The site on this target mixes greasy and charged chemistry at close quarters. Leucine, isoleucine, proline and phenylalanine side chains lie among arginines, a lysine and several acids, so a binder has to cover the hydrocarbon without leaving a charge stranded away from water. The target is a bacterial protein containing a peptidase M17 leucyl aminopeptidase N-terminal domain, and the binder is an 81-residue miniprotein. All structures and changes in binding described here come from computer prediction, with nothing measured at the bench.

Target sequence: MAMLSIDPYPKIDFIEDIQTDLIFTTLFEDLGAPKGIAGMVDWRLNGFISHTMLDQKVHGTFRECTLMPLDPPFQSSRLCIVGLGSWRSYNSLQLKRLLPMLLRTIMHLKPTACLVCIPKLLKESYKNETQAIVSEFFSEIDIDIKIDIQTTPIA

Starting binder sequence: MSRRRRGRRLFRFTREIIRALLDLFDEMSDKQVSAFIDLMFSMMRNRKRLTEEEFERQLRRKGFSEEMIRRLAEVYRKMRR

Here is the predicted structure of the unmutated complex.
């Protein structure tokens, strides 16, 4: 049974201490550097994500998925960097297409717990639309994985 | 006094059902996947399950092929139990 946890005020100052097995974070292909939680992870990795983007090994193309191991001090053993494509094109249609891919990755990697970090839509049609879409998508999932969801502004 | 939570799940999204849906999604356009998800969201928000016939009719209106409708209806039947 999936156990959902939605934290509108996450404790991201110490991302390495979050008790989870897999972290999903996002990357836009046209922002030049990781933002939000991806930026915090990148900072803890001494800019590894940014350098990998400069070396053209990670692009942020829509639905691109890059899996990498995380070493101590991270409590999570894995990070999945999910491409969102162009930030100007990021909308609810794109978000709804992204979520099945996240679920497939979760089903494939079989983490005991995961943290899913999704940036807020640029133009929400109603208050907390991003959080509502993501939480509704995972709310009826009947699998034995704890899924923590976080939505944060892009900037 | 305690509230029972068993009746709050409208559908069973087991690993088997999820895998079947995800495989079908690979054969859909992005708009079709979004339309299917919106249909499911509508049922969950209203706490009302469409009959199989209504479900197929809604998919047909959204432009799904008869073959895909048949395959989705099979999964729908299983998730309704």
């Amino acid at each position: 049974m999936a156990m959902l946890s939605i934290d509108p005020y996450p404790k991201i100052d110490f991302i390495e201490d979050i008790q989870t097995d897999l972290i999903f974070t996002t990357l836009f292909e046209d922002l030049g550097a990781p933002k939000g939680i991806a930026g915090m992870v990148d900072w803890r990795l001494n800019g590894f994500i940014s350098h990998t983007m400069l070396d053209q090994k990670v692009h942020g193309t829509f639905r691109e998925c890059t899996l990498m191991p995380l070493d101590p001090p991270f409590q999570s053993s894995r990070l999945c960097i999910v491409g969102l494509g162009s930030w100007r094109s990021y909308n609810s249609l794109q978000l709804k297409r992204l979520l099945p891919m996240l679920l497939r990755t979760i089903m494939h990697l079989k983490p005991t717990a995961c943290l899913v970090c999704i940036p807020k839509l640029l133009k929400e049609s109603y208050k907390n639309e991003t959080q509502a879409i993501v939480s509704e998508f995972f709310s009826e999932i009947d699998i034995d994985i704890k899924i923590d969801i976080q939505t944060t502004p892009i900037a | 006094m305690s509230r029972r939570r068993r009746g709050r799940r409208l559908f069973r999204f087991t690993r088997e059902i999820i895998r079947a849906l995800l495989d079908l999604f690979d054969e859909m356009s992005d708009k079709q996947v979004s339309a299917f998800i919106d249909l499911m969201f509508s049922m969950m928000r209203n706490r009302k399950r469409l009959t199989e016939e209504e479900f197929e009719r809604q998919l047909r209106r959204k432009g799904f092929s008869e073959e895909m409708i048949r395959r989705l209806a099979e999964v729908y039947r299983k998730m309704r139990r």

In the starting model, a loop near the binder's N-terminus runs along a target loop, from Glu140 to Ile143. The binder's first helix lies against the target's Pro100, Leu103, Arg104 and Met107. Its second helix reaches from the target's Lys96 and Arg97 across to Ile133, Glu136 and Phe137. Each variant is made from, and compared with, the baseline, meaning the best design so far. Mutated residues always belong to the binder.

The first variant has aspartate in place of Leu22 and tryptophan in place of Asp26. Computed binding goes down sharply, and the binder can no longer be placed reliably. In the baseline, Leu22 rests against the target's Pro100, Leu103 and Arg104, while Asp26 forms a salt bridge with Arg104. The pair puts a charge on a greasy patch and removes one from beside an arginine, and either could be responsible.

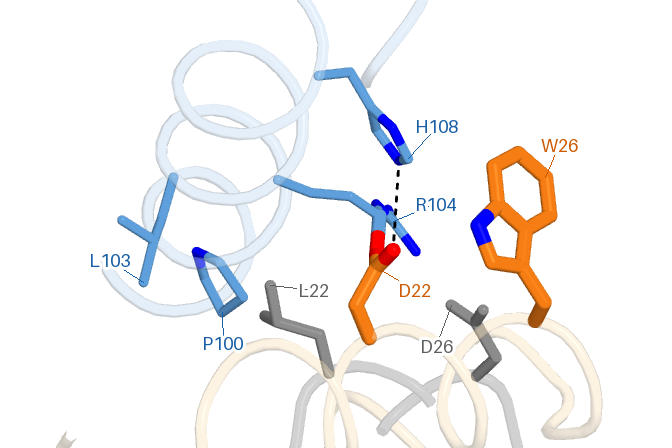
Aspartate in place of Leu22 and tryptophan in place of Asp26 near the target's Pro100, Leu103, Arg104 and His108, with old side chains gray, new ones orange and target residues blue. Throughout, dashed lines are the polar contacts of just the one model drawn; only those that persist from model to model count as bonds in the text.

With methionine in place of Arg12 and valine in place of Leu22, computed binding falls a long way. Arg12 only grazes the target's Asp142, and methionine makes no lasting contact. Valine keeps Pro100 and Arg104 but loses Leu103. Elsewhere, the binder's Phe13 loses its backbone hydrogen bond with Asp142 and its Ile18 leaves Ile141. The shorter side chain may seat the helix less well, though the two mutations cannot be separated.

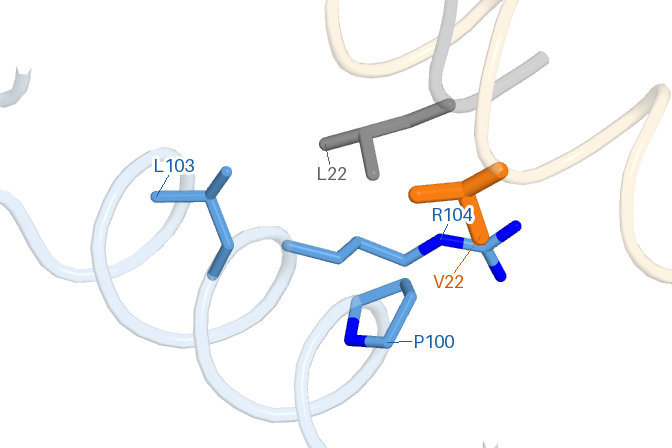
Valine in place of Leu22, with the target's Pro100, Leu103 and Arg104.

Glutamine in place of Arg8, together with isoleucine in place of Phe41, leaves computed binding about level. Position 8 has no regular partner either way. The Phe41 ring covers the target's Ile133, Glu136 and Phe137, whereas isoleucine reaches only Glu136. The binder also moves, and its Arg9 and Arg15 find hydrogen bonds to the target's backbone that may offset the lost packing. The baseline stays.

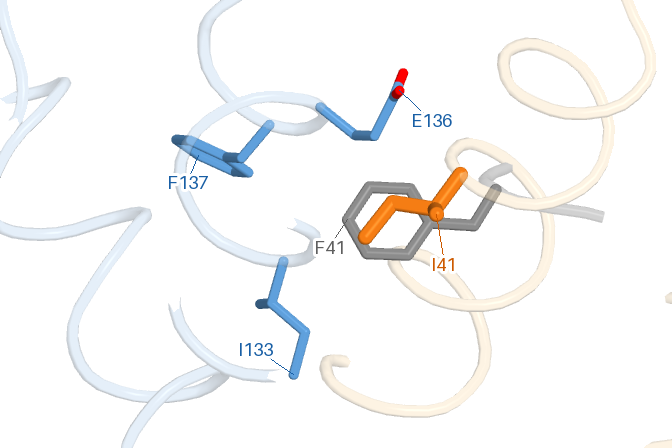
Isoleucine in place of Phe41, with the target's Ile133, Glu136 and Phe137.

Next come methionine in place of Phe11 and alanine in place of Ile37. The result is a steep drop in computed binding, with no dependable docking. Phe11 hydrogen-bonds to the target's Glu140 through its backbone, which methionine could also do in principle. Ile37 lies against Pro100 and Phe137, where alanine would probably leave a gap. That makes position 37 the likelier cause, without proving it.

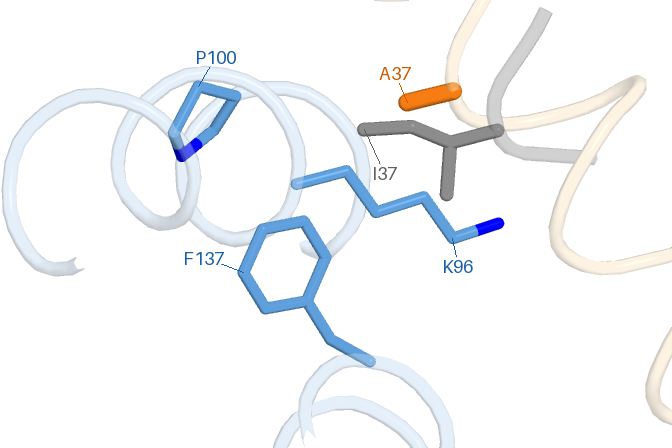
Alanine in place of Ile37, with the target's Lys96, Pro100 and Phe137.

When alanine is put in place of Asn46, computed binding goes up. Neither side chain keeps hold of the target, so contacts do not explain the gain. Alanine favors a helix much more than asparagine does, and it may steady this end of the second helix. This variant becomes the baseline.

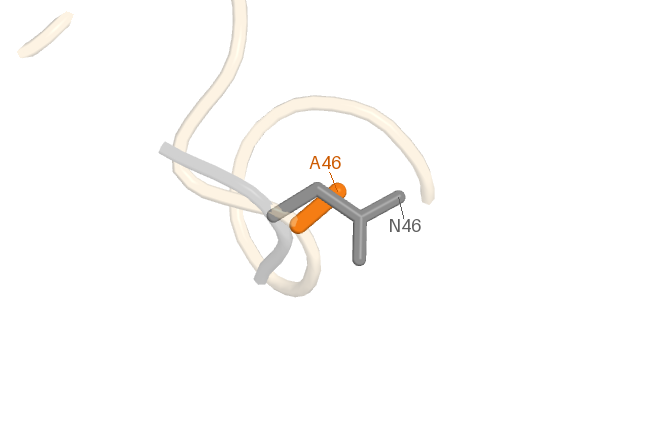
Alanine in place of Asn46, with no target residue near enough to draw.

Histidine in place of Asp38 and valine in place of Arg45 send computed binding far down, leaving the binder's position uncertain. Asp38 pairs with the target's Lys96, and Arg45 with its Glu136. Neither replacement carries the charge needed to keep those salt bridges, and valine is also a poor helix former. The harm could come from either site.

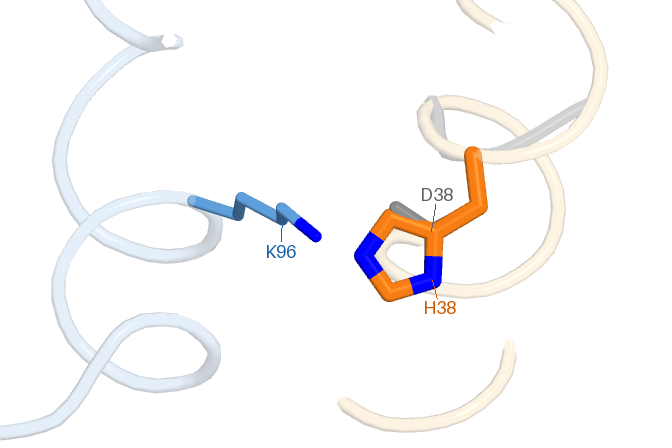
Histidine in place of Asp38 near the target's Lys96, with the variant laid onto the earlier design's pose.

Another variant carries asparagine in place of Arg15 and lysine in place of Ile37. Computed binding goes down heavily, and no trustworthy complex emerges. The long Arg15 side chain lies along the target's Met107 and Ile143, a span that asparagine probably cannot cover. Lysine at 37 would bring a positive charge to a hydrophobic spot near the target's own Lys96. Both are plausible liabilities.

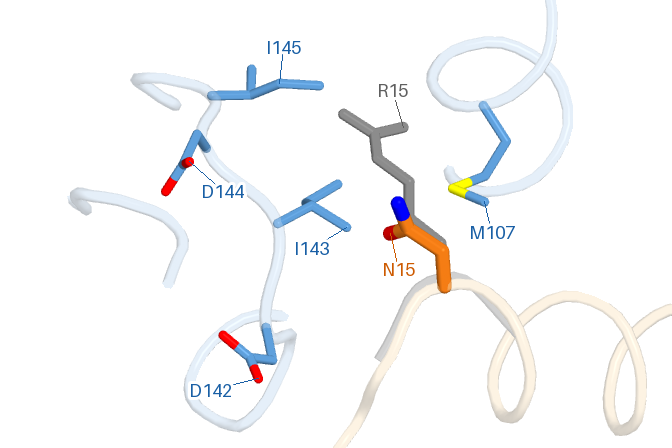
Asparagine in place of Arg15 near the target's Met107, Asp142, Ile143, Asp144 and Ile145, with the variant laid onto the earlier design's pose.

For alanine in place of Asp30 with valine in place of Arg45, computed binding is far lower and the docking is unresolved. Asp30 forms salt bridges with the target's Arg63 and Arg97, and Arg45 again gives up Glu136. Valine at 45 is common to two large losses, which casts suspicion on it, but each time a binder acid is removed as well.

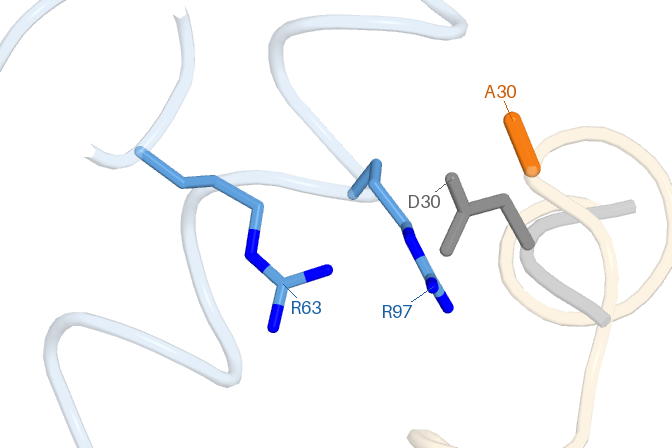
Alanine in place of Asp30, with the target's Arg63 and Arg97.

Glutamate in place of Ile18, with no other mutation, takes computed binding steeply down. The model no longer settles on a placement. Ile18 nestles among the target's Leu103, Met107 and Ile141, all nonpolar. A carboxylate there would have to shed its water with no opposite charge to compensate, which probably explains the loss.

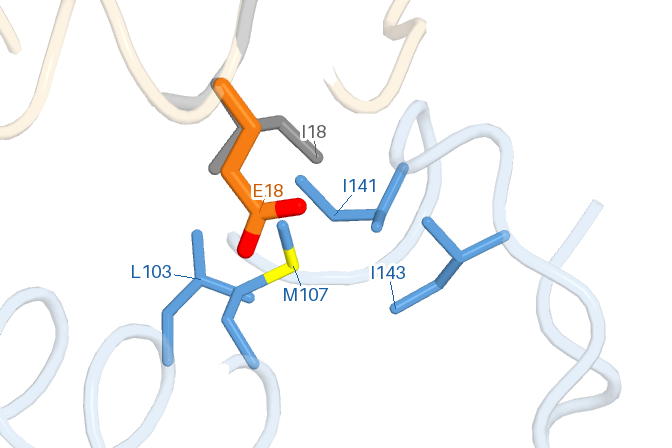
Glutamate in place of Ile18 near the target's Leu103, Met107, Ile141 and Ile143, with the variant laid onto the earlier design's pose.

With tryptophan in place of Leu22, computed binding drops by a wide margin and the bound arrangement becomes unclear. In the current baseline, Leu22 fits against the target's Pro100 and Arg104, and its backbone hydrogen-bonds to that arginine. Tryptophan is also hydrophobic, so the trouble is probably its bulky, rigid ring system.

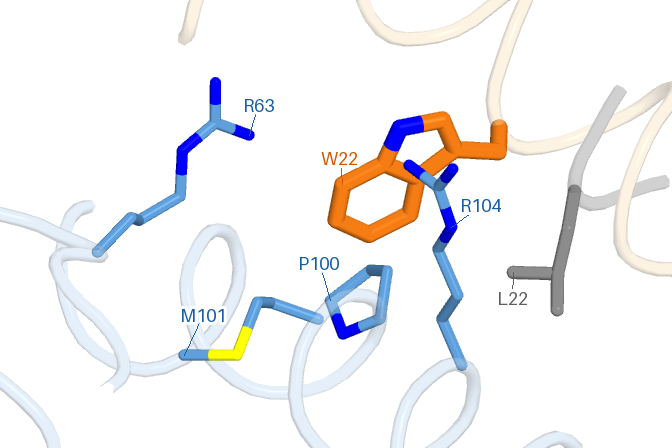
Tryptophan in place of Leu22, with the target's Arg63, Pro100, Met101 and Arg104.

Glutamine in place of Phe13 is combined with methionine in place of Phe41, and computed binding goes a long way down. Glutamine still touches the target's Glu140 but loses Ile141 and the backbone hydrogen bond with Asp142. Methionine keeps Ile133 and Glu136 but misses Phe137. Since an earlier variant gives up more at position 41 at no evident cost, Phe13 looks the more important ring, although that comparison is indirect.

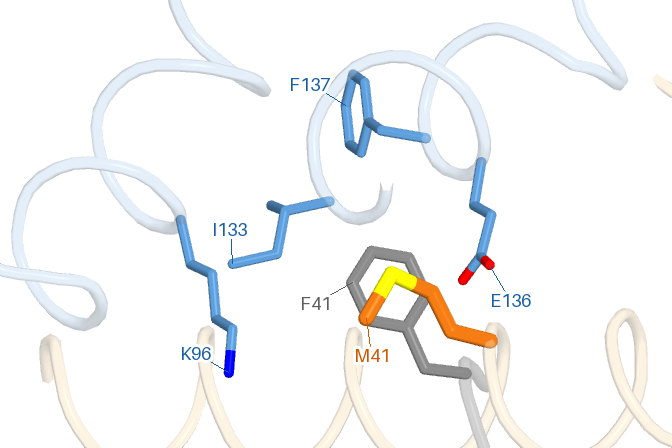
Methionine in place of Phe41, with the target's Lys96, Ile133, Glu136 and Phe137.

Serine in place of Arg9 and phenylalanine in place of Leu22 bring a large fall in computed binding, with no credible docking. Arg9 leans on the target's Glu140, which serine may be too short to reach. Phenylalanine, like tryptophan, asks the space by Pro100 and Arg104 to accept a flat ring. That may be enough, though the serine could contribute.

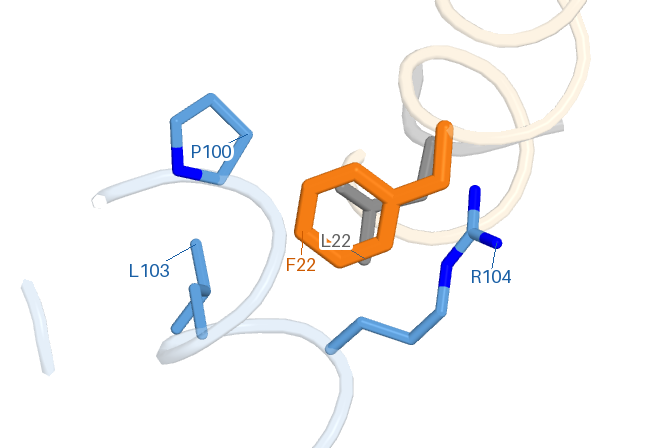
Phenylalanine in place of Leu22, with the target's Pro100, Leu103 and Arg104.

With just serine in place of Leu22, computed binding goes down sharply and the binder finds no definite seat. Small, polar serine would leave the target's Pro100 and the hydrocarbon stem of Arg104 poorly covered. Taken with the other variants here, this suggests that position 22 needs leucine's size and shape as well as its greasiness.

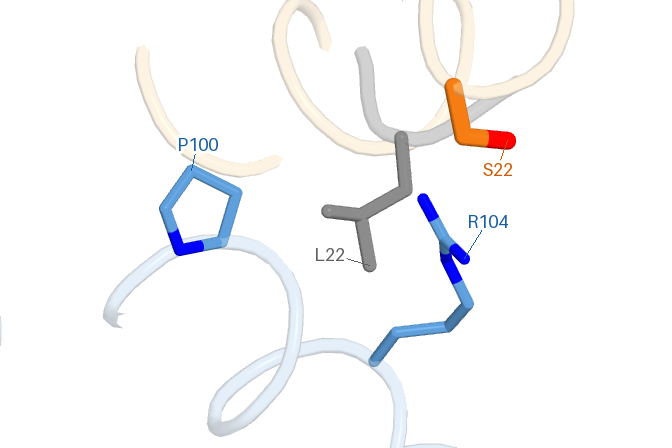
Serine in place of Leu22, with the target's Pro100 and Arg104.

The next variant has leucine in place of Phe25 and leucine in place of Met68, and its computed binding goes up. Leu25 keeps the contact with the target's Pro100 and adds a backbone hydrogen bond to Arg97. The binder's Met28 backbone bonds to Arg97 too, and its Arg9 to the backbone of Ser139. The smaller residue at 25 may let the helix settle better. Position 68, in the fourth helix, stays clear of the target but could help the fold. Both mutations enter the baseline.

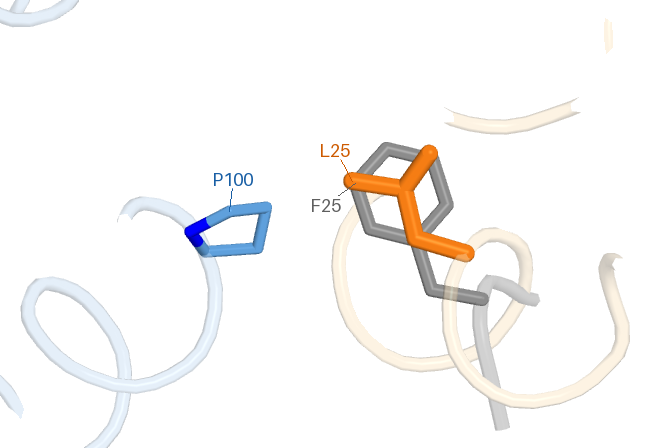
Leucine in place of Phe25, with the target's Pro100.

Histidine in place of Thr14 makes no real difference to computed binding. Both side chains merely brush the target's Asp142, suggesting that this loop position contributes little. Threonine is retained.

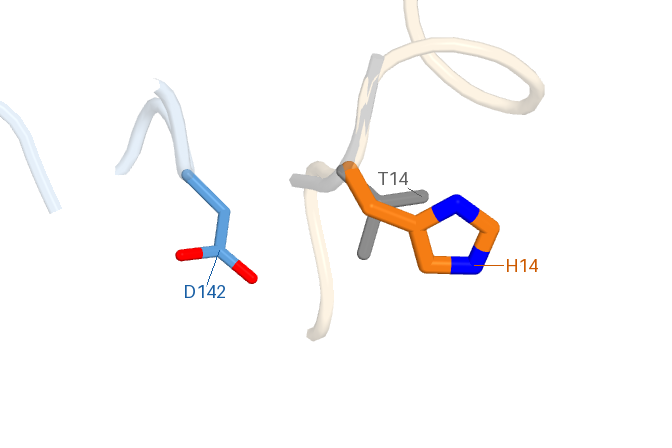
Histidine in place of Thr14, with the target's Asp142.

With valine in place of Ile18, computed binding holds roughly steady. Valine, one carbon smaller, still meets the target's Leu103 and Met107 but falls short of Ile141. Set beside the glutamate result, this suggests that the pocket forgives a small loss of volume far more readily than a charge. The baseline keeps isoleucine.

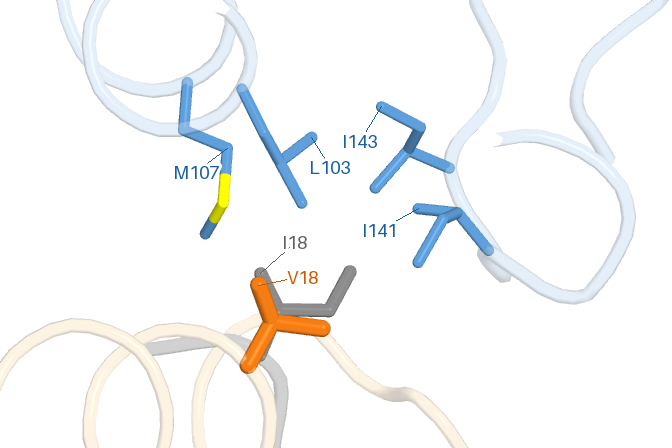
Valine in place of Ile18, with the target's Leu103, Met107, Ile141 and Ile143.

Glutamate in place of Val33 and histidine in place of Met44 leave computed binding essentially unchanged. Glu33 turns a simple contact with the target's Arg97 into salt bridges with Arg63 and Arg97. His44 adds a hydrogen bond to Glu140 and touches Glu136. However, the binder repositions: its Asp23 loses a salt bridge with Arg104, and its Arg45 comes close to the like-charged Lys96. Gains and losses may cancel, and neither mutation is kept.

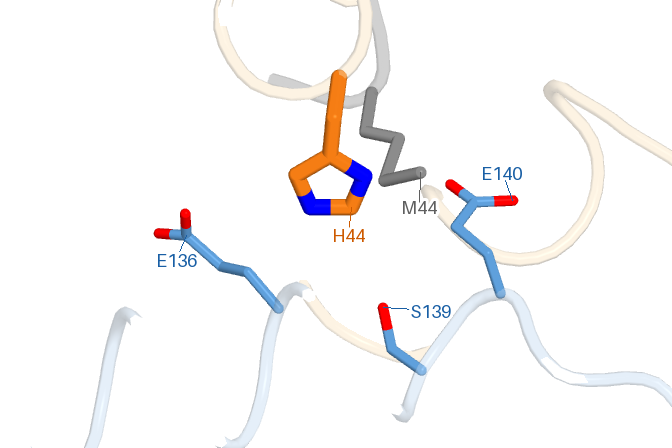
Histidine in place of Met44, with the target's Glu136, Ser139 and Glu140.

With leucine in place of Ile37 and glutamate in place of Asp38, computed binding rises. Position 37 moves from the target's Lys96 and Phe137 to Arg97 and Pro100. Glu38 gives up the Lys96 salt bridge and lies against Leu93. In the binder's loop, Arg12 now forms a salt bridge with Asp142 and Phe13 gains a backbone hydrogen bond with Glu140, while in the first helix Asp23 parts from Arg104. These conservative changes seem to reseat the binder favorably, though neither can be credited alone. Both are carried forward.

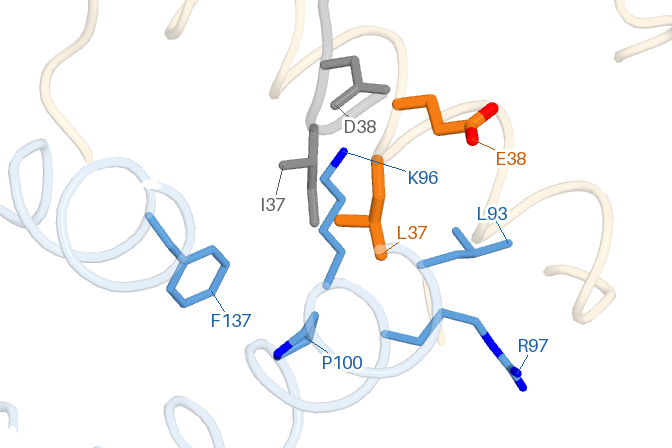
Leucine in place of Ile37 and glutamate in place of Asp38, with the target's Leu93, Lys96, Arg97, Pro100 and Phe137.

Serine in place of Arg3 along with histidine in place of Phe11 makes computed binding go down greatly. Position 3 has no stable contact before or after. His11 loses the backbone hydrogen bond to the target's Glu140 and only skims Asp142. The binder slides, its Leu10 also lets go of Glu140, and its Arg12 leaves Asp142. The phenylalanine may help hold the loop in shape, although an effect of the serine cannot be excluded. The baseline is unchanged.

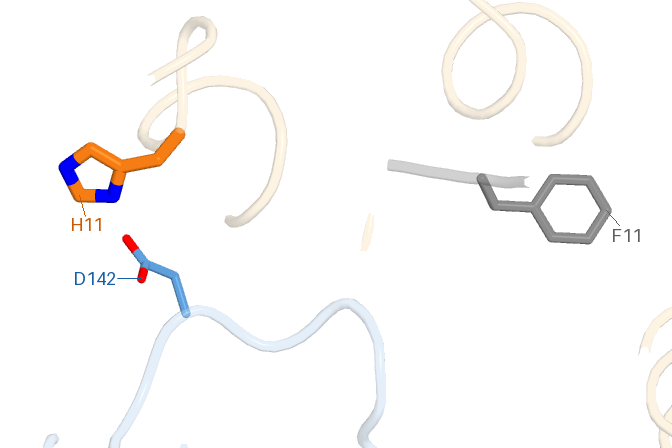
Histidine in place of Phe11 near the target's Asp142, with the old binder laid onto the new pose.

The best design overall therefore carries Leu25, Leu37, Glu38, Ala46 and Leu68. Its computed binding is far above that of the starting binder, and its interface is predicted with confidence.

Final binder sequence: MSRRRRGRRLFRFTREIIRALLDLLDEMSDKQVSAFLELMFSMMRARKRLTEEEFERQLRRKGFSEELIRRLAEVYRKMRR

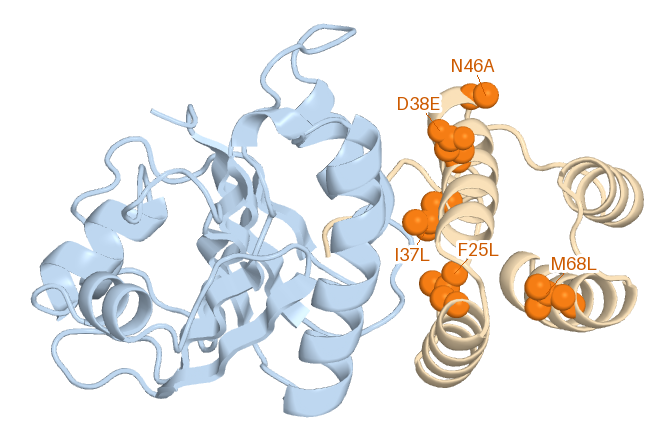
The whole final complex, with the target pale blue, the binder pale orange and the side chains that differ from the start as orange spheres.

For this target, the predictions favor a closely fitted hydrophobic center. The clearest preferences are leucine at binder position 22, against the target's Pro100 and Arg104, and isoleucine or valine at 18, against Leu103 and Met107. Leucines at 25 and 37 also meet Pro100, though each is only tested alongside another mutation. Phe41 covers Ile133 and Phe137 but appears more negotiable.

Around that center, the favored design keeps Phe11 and Phe13 in a loop whose backbone bonds to the target's Glu140 and Asp142, and it lays Arg15 along Met107 and Ile143. Charges are complementary at the rim: binder Asp26 and Asp30 face Arg104 and Arg97, while binder Arg12, Arg45 and Arg47 face Asp142, Glu136 and Glu140. A helix-friendly alanine at 46 is preferred even without a contact.

The predictions argue against a charge at 18 and against small, polar or aromatic residues at 22. With less certainty, they also discourage alanine or lysine at 37, replacing the loop phenylalanines, and stripping several rim charges at once. Extra salt bridges do not necessarily raise predicted binding, and every gain seen here comes from modest changes of shape or helix preference.